Researcher: The binder covers a mostly helical, hydrophobic surface edged with lysines, on a DUF2867 domain-containing protein from Arcobacteraceae.

The target sequence is: MKGICLSSIIYDSKVLEYIDRVDYTDSFETKVSSGETIKELYLELVNSKSKTTDFLMYIRNKIMSIFGVKTVDKNINDDFTVGSKIGLFKIYYISDTEIIAGEKDWHLDFCVSFFKKDDKVMLSTIVKYNNGFGKIYMNIIKPFHKLLVKNSLKKLNK

The starting minibinder is: QLSPAETLAIQIAPMREVYAEIKKLEKELEEDPDNEEIKEEIQDLIDLLADLYYGYQQTVKNAN

The two are predicted to dock like this:
Amino acid sequence: MKGICLSSIIYDSKVLEYIDRVDYTDSFETKVSSGETIKELYLELVNSKSKTTDFLMYIRNKIMSIFGVKTVDKNINDDFTVGSKIGLFKIYYISDTEIIAGEKDWHLDFCVSFFKKDDKVMLSTIVKYNNGFGKIYMNIIKPFHKLLVKNSLKKLNK
Amino acid sequence: QLSPAETLAIQIAPMREVYAEIKKLEKELEEDPDNEEIKEEIQDLIDLLADLYYGYQQTVKNAN
């Protein structure tokens, strides 16, 4: 999967209503079953398990601890209301075509956009650096982030 | 603000962890050599290690 330019996502996505500056972005997409709803697909995404995913989360949490960033536990629930945490992140927006979730922290803010169109889903990540510390942190964590997203989307692929 | 030396230290520890995980998986593969899932995991971690090493090299280069 290639990185996708943000302009395609912006035209249909509401994600920029929830984060006001784009310092980093990436997008990954995969083909999915046409019969599943966005909520069903999102639950599959956040509940994916593998040995590699567990290892990557361990390393990510260790790096976060060094930077003084709170680690988060994965929540397994199906309460799709704004403000609830499903998986790692707080839900900001939900519709039949898009779920937006994210976290704000002293070093950076980020949003993810999970967008369903036709038989594809696209997971986009948008990051705003709040300081130079956040920029350094993101550059270190970026390869782990990309692999985590790709592995999670692989579980959805049909 | 992080110094270059602090940044390099933070970058090195994850690379050592990824390398160790690759070696662990290689031993598991020796005992289950037809396991395609393990082969894919190893390749993913090798690619990750290369990306981390590239980032480390850029930090060293920019510290001059």

How does it sit there?

Modeller: Two helices and an N-terminal loop lie against the target. No binder here has been made or tested, so all structures and binding effects are predictions. Each trial is compared with the parent, the best design so far. Replaced residues are always the binder's, and the partners they touch are the target's.

Researcher: The first trial combines Leu2Phe, Glu41Thr and Asp44Ser. Leu2 rests on Phe67, Phe133 and Ile136, Glu41 touches and hydrogen-bonds to Thr52, and Asp44 meets Leu147 and forms a salt bridge with Lys154. What happens?

Modeller: Predicted binding is reduced, and the binder shifts. Phe2 misses Ile136, Thr41 keeps only the hydrogen bond, and Ser44 retains Leu147 without the salt bridge. Any of these losses could contribute.

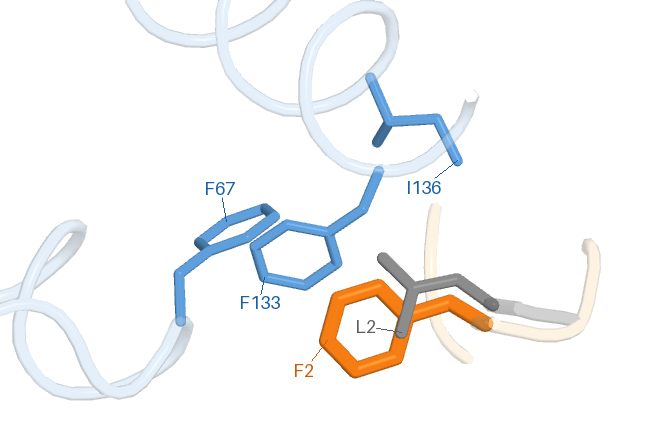
Leu2Phe near target Phe67, Phe133 and Ile136, with the old side chain gray, the new one orange and target residues blue. Only one of the repeated predictions is pictured each time, with dashes for its possible hydrogen bonds; the description keeps to bonds found in a majority of the models.

Researcher: What about Pro14Asn? In the first helix, Pro14 lies against Ile63 and Phe144.

Modeller: The predicted effect is negative. The binder sits differently, and Asn14 has no lasting contact. A polar amide may replace proline's nonpolar ring poorly in this parent.

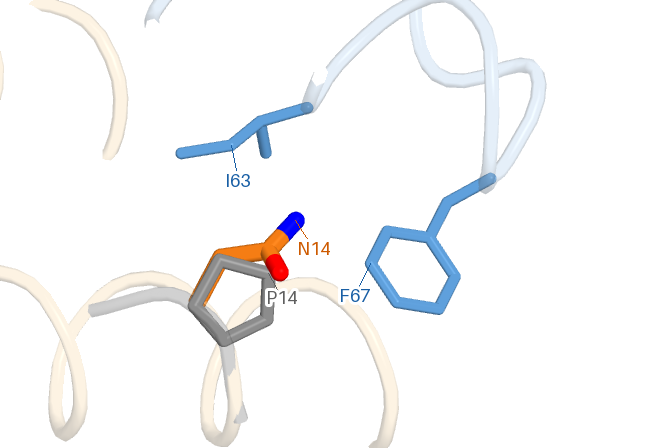
Pro14Asn with target Ile63 and Phe67, the old binder overlaid on the new pose.

Researcher: Next come Leu2Ile, Leu48Tyr and Asp51Met. Leu2 has its three hydrophobic partners. In the second helix, Leu48 touches Pro143, Phe144 and Leu147, and Asp51 touches Pro143.

Modeller: This design is far inferior by the score, with no reliable placement on the target. Tyrosine may crowd leucine's site, but the three effects cannot be separated.

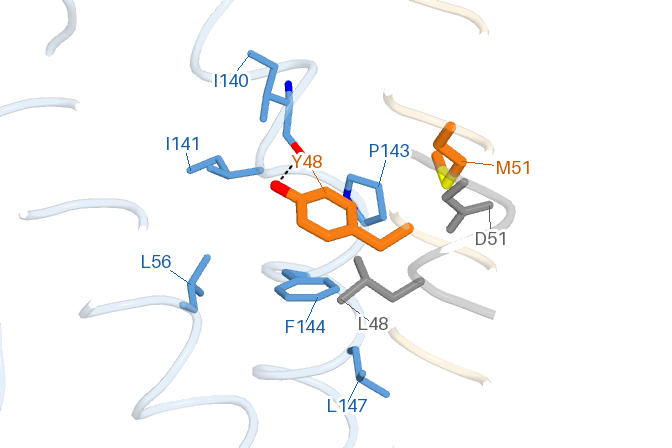
Leu48Tyr and Asp51Met with target Pro143, Phe144 and Leu147.

Researcher: And Glu28Gln, where the glutamate forms a salt bridge with target Lys51?

Modeller: Predicted binding is essentially unchanged, so the parent stays. Gln28 only grazes Lys51, suggesting that this charge pair adds little.

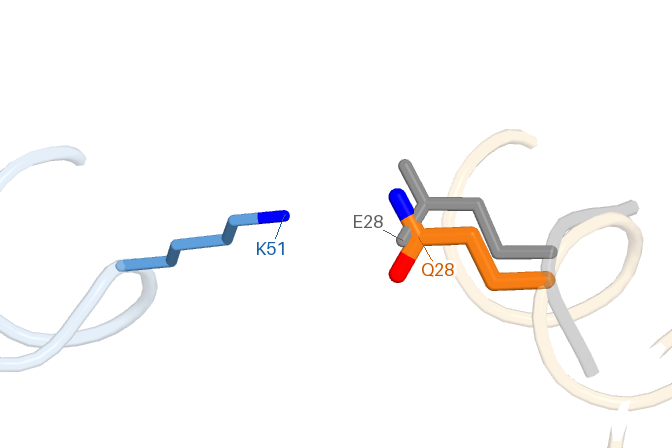
Glu28Gln beside target Lys51.

Researcher: Take Gln11Ile, Glu28Asn and Asp44Phe together. Gln11 leans on Ile140, Glu28 pairs with Lys51, and Asp44 meets Leu147 and Lys154.

Modeller: They are predicted to diminish binding sharply, and the binder's position becomes uncertain. Since Glu28 can lose its charge harmlessly, the two new hydrophobic residues are likelier causes, though neither is isolated.

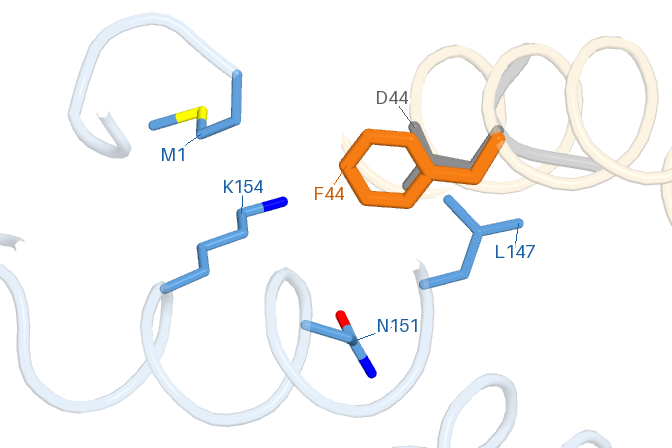
Asp44Phe with target Met1, Leu147, Asn151 and Lys154.

Researcher: What does Lys24Arg do? Lys24 sits near the like charge of target Lys51.

Modeller: The predicted effect is neutral, and the replacement is not kept. Arg24 remains positive and finds no regular partner, so this position probably contributes little.

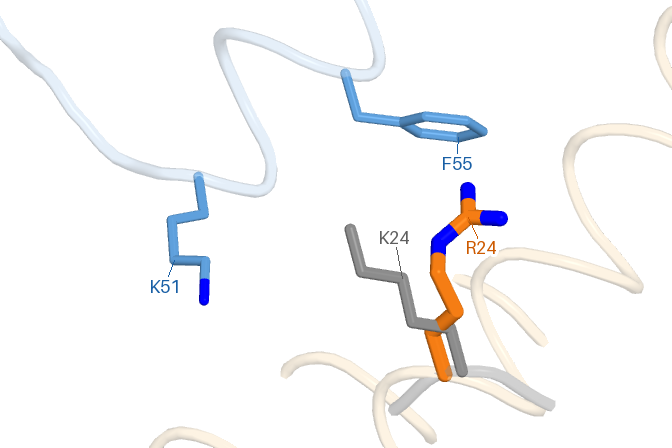
Lys24Arg near target Lys51 and Phe55.

Researcher: Now Pro14Asn, Glu17Leu and Asp51Glu. Pro14 touches Ile63 and Phe144, Glu17 lies on Ile59 and pairs with Lys62, and Asp51 touches Pro143.

Modeller: Predicted binding is improved, and all three enter the new parent. Asn14 now holds proline's contacts. Leu17 gives up the salt bridge but offers Ile59 a nonpolar partner, while the longer Glu51 keeps Pro143 and reaches Lys146 for a new salt bridge. Binder Gln11 loses Ile140. Because Pro14Asn alone is unfavorable, its companions may supply the gain or help seat it.

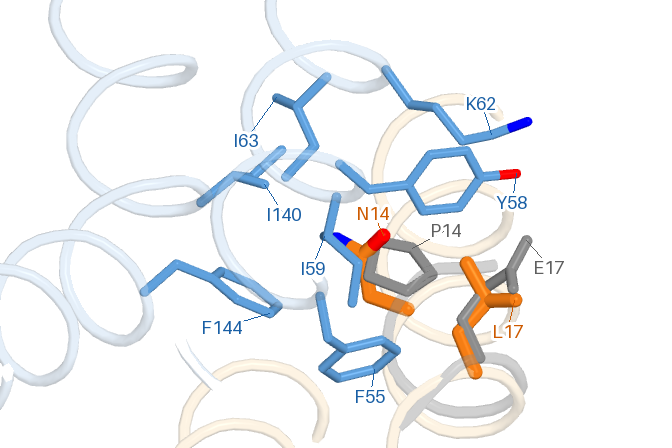
Pro14Asn and Glu17Leu with target Ile59, Lys62, Ile63 and Phe144.

Researcher: How does Leu2Met fare? In this parent, Leu2 touches only Phe67 and Ile136.

Modeller: It is predicted to boost binding and is carried forward. Met2 keeps both partners and adds Phe133, while binder Gln1 settles against Gly132. A flexible, unbranched side chain plausibly fits this patch better than leucine.

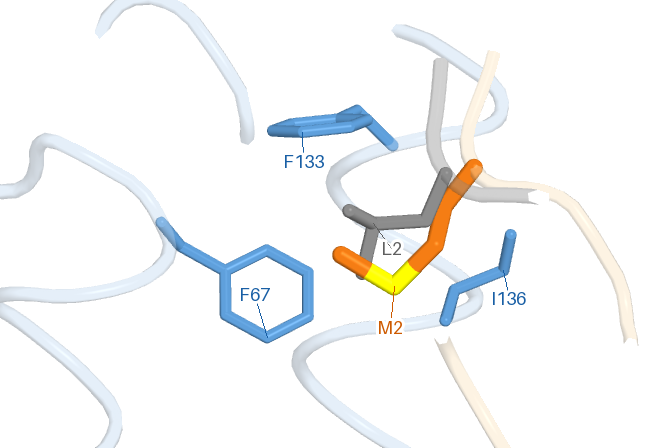
Leu2Met with target Phe67, Phe133 and Ile136.

Researcher: Consider Leu48Trp, at the leucine lying against Pro143, Phe144 and Leu147.

Modeller: The predicted effect is strongly negative, and no dependable binding position emerges. Tryptophan is probably too bulky here, which also fits the earlier result with tyrosine.

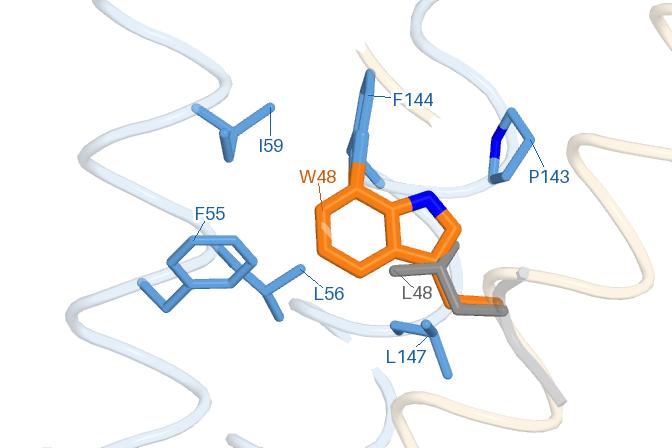
Leu48Trp with target Phe55, Pro143, Phe144 and Leu147.

Researcher: And Ile38Leu? Ile38, in the second helix, has no consistent target contact.

Modeller: The design is level by the score, so the parent stands. Leu38 also stays off the target, as might be expected of so similar a residue.

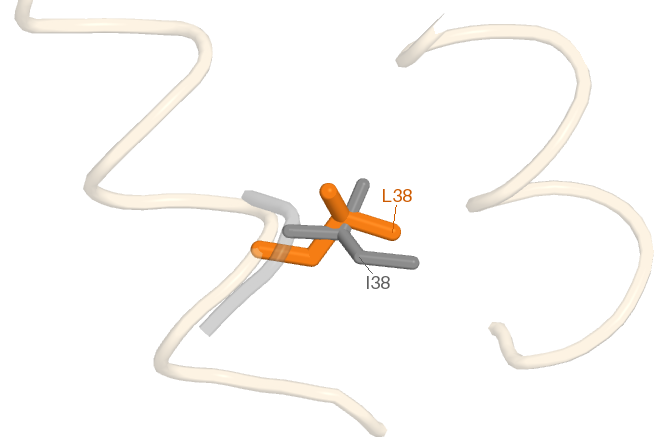
Ile38Leu, with no target residue close enough to draw.

Researcher: Another trial joins Gln1Tyr, Glu51Met and Leu52Val. Gln1 touches Gly132, Glu51 meets Pro143 and Lys146, and Leu52 rests on Pro143 and Phe144.

Modeller: Predicted binding is greatly reduced. Tyr1 only brushes Phe133, and Met51 loses the salt bridge and most contact with Pro143. Val52 keeps both partners, and binder Leu17 gains Phe55. The lost charge pair may matter, but the other replacements could too.

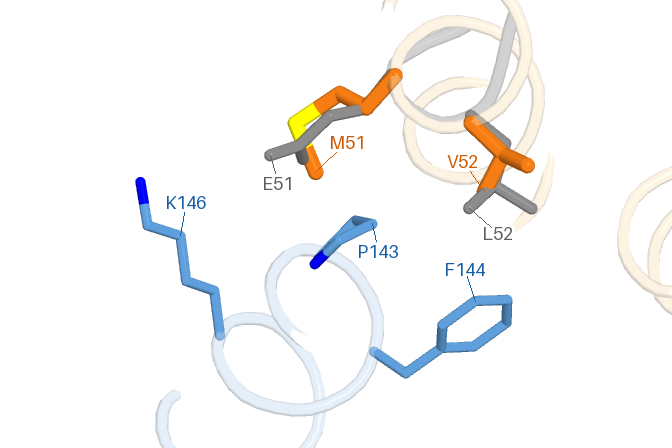
Leu52Val and Glu51Met with target Pro143, Phe144 and Lys146.

Researcher: What of Val18Leu, Glu41Leu and Leu48Gln? Val18 touches Phe55 and Phe144, Glu41 touches Thr52, and Leu48 meets Pro143, Phe144 and Leu147.

Modeller: The result is inferior by the score. The binder adopts another arrangement, in which none of the three holds a contact. Enlarging one central side chain while making another polar may spoil the fit around Phe144.

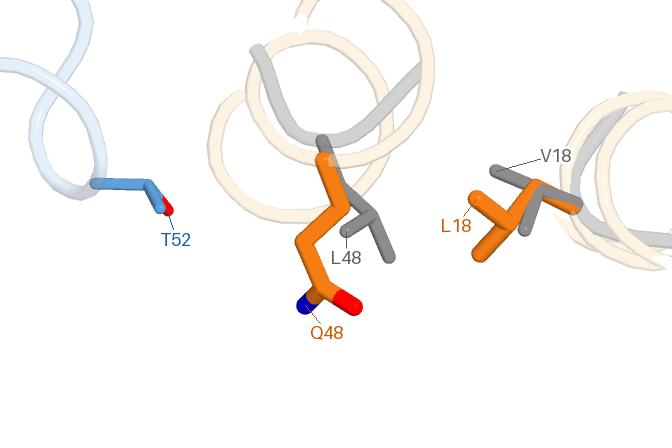
Leu48Gln and Val18Leu with target Thr52, the old binder overlaid on the new pose.

Researcher: Then Asp44Thr, Glu51Ile and Leu52Ser. Asp44 now touches just Leu147, Glu51 meets Pro143 and Lys146, and Leu52 covers Pro143 and Phe144.

Modeller: This set is predicted to diminish binding severely, leaving the docking uncertain. Isoleucine cannot form a salt bridge, serine offers little nonpolar surface, and threonine suits helices poorly, so several causes are plausible.

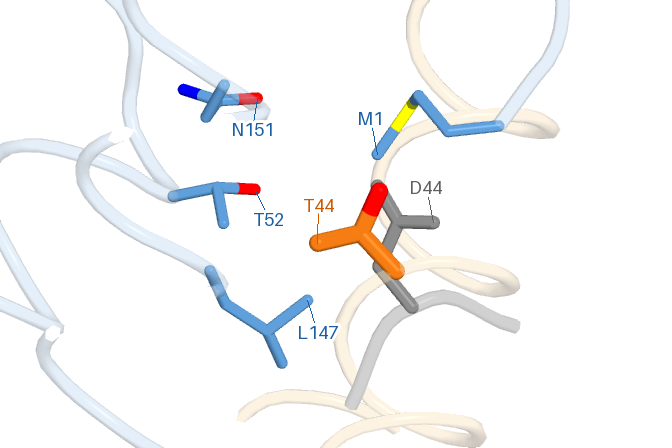
Asp44Thr with target Met1, Thr52, Leu147 and Asn151.

Researcher: How about Ile10Ser, Asn14Trp and Glu41Tyr? Ile10 lies against Ile66, Phe67 and Ile140, Asn14 against Ile63 and Phe144, and Glu41 against Thr52.

Modeller: Their predicted effect is heavily negative. Trp14 spreads over Ile59, Lys62, Ile63, Ile66 and Phe144, and Tyr41 over Lys51, Thr52 and Phe55, but Ser10 scarcely reaches Ile140. Elsewhere in the binder, Met2 loses Phe133, Val18 loses Phe144, Gln1 moves from Gly132 to Phe133, and Asp44 hydrogen-bonds to Thr52. The added aromatic contacts apparently cannot offset the disrupted hydrophobic packing.

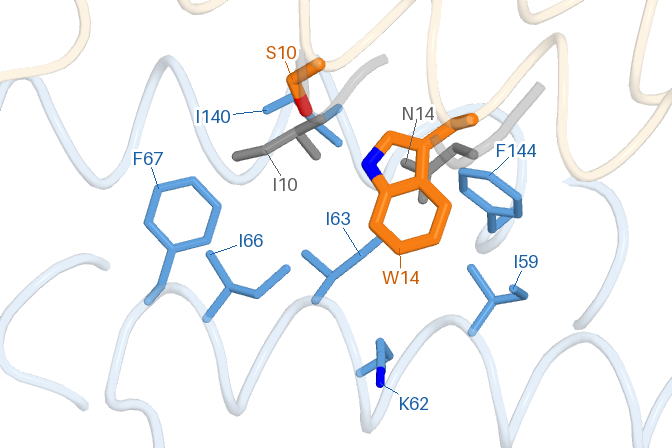
Asn14Trp and Ile10Ser with target Ile63, Ile66, Phe67, Ile140 and Phe144.

Researcher: Next are Glu40Lys, Asp44Glu and Leu45Val. Glu40 pairs with Lys154, Asp44 touches Leu147, and Leu45 rests on Phe55.

Modeller: The design is much inferior by the score. Lys40 puts a positive charge near Lys154, although Glu44 takes over the salt bridge and keeps Leu147. The shorter Val45 lets go of Phe55, and binder Gln1 leaves Gly132. Repulsion and lost packing may both contribute.

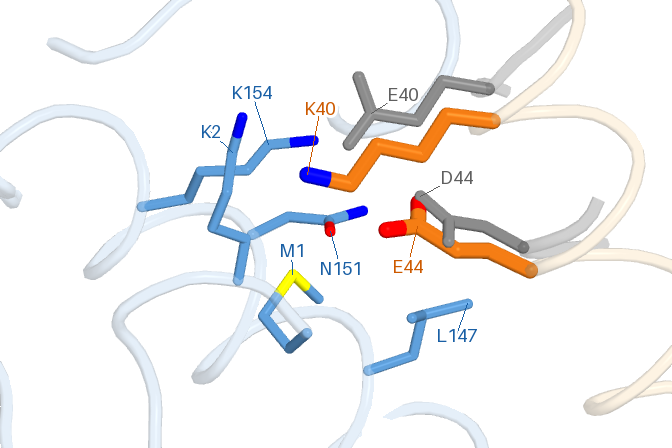
Asp44Glu and Glu40Lys with target Leu147, Asn151 and Lys154.

Researcher: What about Gln1His, at the terminal residue touching Gly132?

Modeller: Predicted binding is about unchanged, and Gln1 stays. His1 lies on Phe133 instead, perhaps trading one minor contact for another.

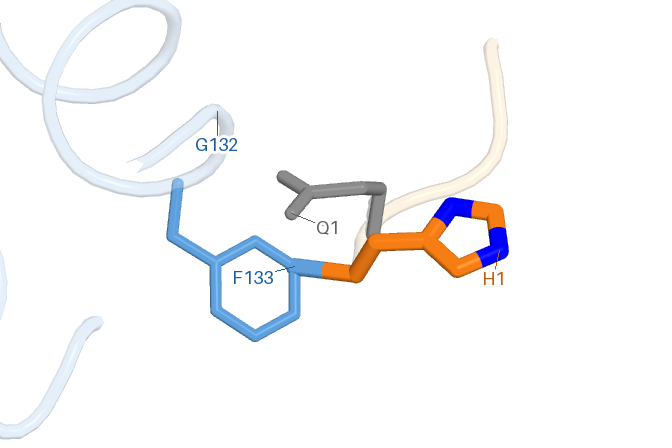
Gln1His with target Gly132 and Phe133.

Researcher: Consider Ile10Leu, Glu40Gln and Leu52Glu. Ile10 meets Ile66, Phe67 and Ile140, Glu40 pairs with Lys154, and Leu52 meets Pro143 and Phe144.

Modeller: Predicted binding is markedly reduced, and the binder lies in a different position. Leu10 and Gln40 have no stable partners, while Glu52 forms a salt bridge with Arg60. A carboxylate probably suits leucine's hydrophobic site poorly, though it is not the only change.

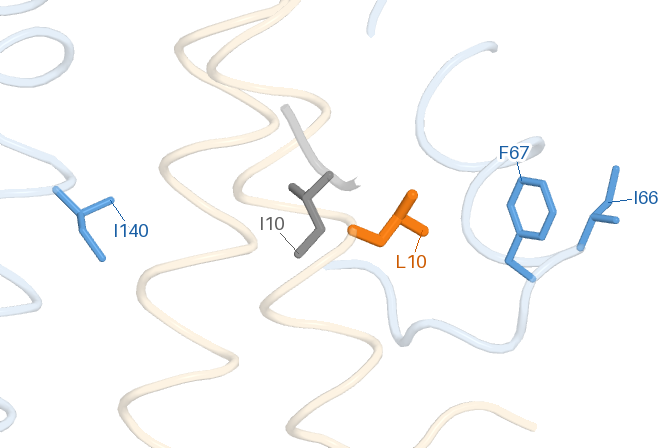
Ile10Leu with target Ile66, Phe67 and Ile140.

Researcher: And Glu40Gln alone, at that salt bridge with Lys154?

Modeller: The predicted effect is negligible, so the parent remains. Gln40 touches and hydrogen-bonds to target Lys2 instead, and binder Gln1 loses Gly132. The salt bridge seems replaceable, pointing to positions 10 or 52 for the previous trial's loss.

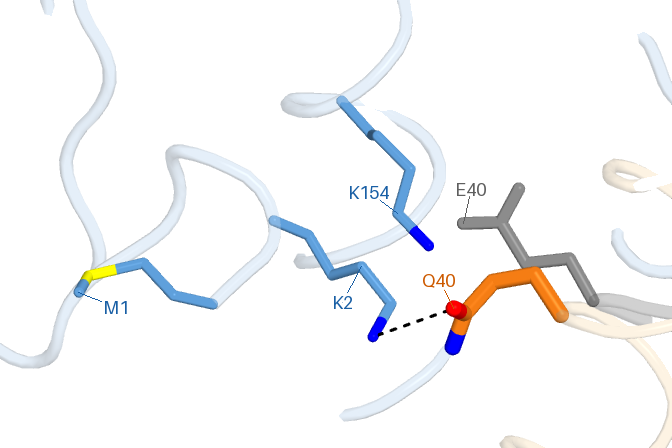
Glu40Gln with target Met1, Lys2 and Lys154.

Researcher: Which design is best overall?

Modeller: The one carrying Leu2Met, Pro14Asn, Glu17Leu and Asp51Glu. It is far superior to the start by the score, with a confidently predicted interface.

Its sequence is: QMSPAETLAIQIANMRLVYAEIKKLEKELEEDPDNEEIKEEIQDLIDLLAELYYGYQQTVKNAN

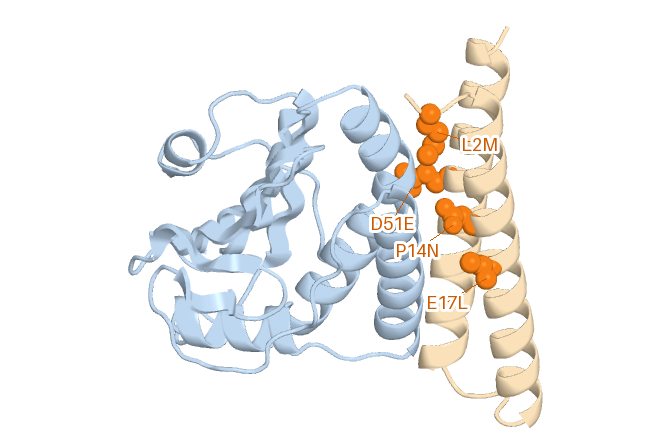
The final complex, with the target pale blue, the binder pale orange and side chains differing from the start as orange spheres.

Researcher: So what does this target want from a binder?

Modeller: The predictions favor closely fitted, medium-sized nonpolar side chains. Binder Leu48 and Leu52 cover target Pro143 and Phe144, Val18 and Leu45 meet Phe55, and Ile10 lies against Ile66, Phe67 and Ile140. Flexible Met2 suits Phe67, Phe133 and Ile136. The clearest single-replacement evidence is for methionine at 2 and against tryptophan at 48.

They also favor, as a set, Asn14 against Ile63 and Phe144, Leu17 on Ile59, and Glu51 reaching Lys146. The salt bridges from binder positions 28 and 40 can each yield to glutamine, and positions 1, 24 and 38 tolerate modest changes.

They disfavor aromatic bulk at 48. Less certainly, since these changes come in combinations, they argue against shortening or making polar the hydrophobic contact residues, removing the acid at 51, and placing a positive charge beside target Lys154.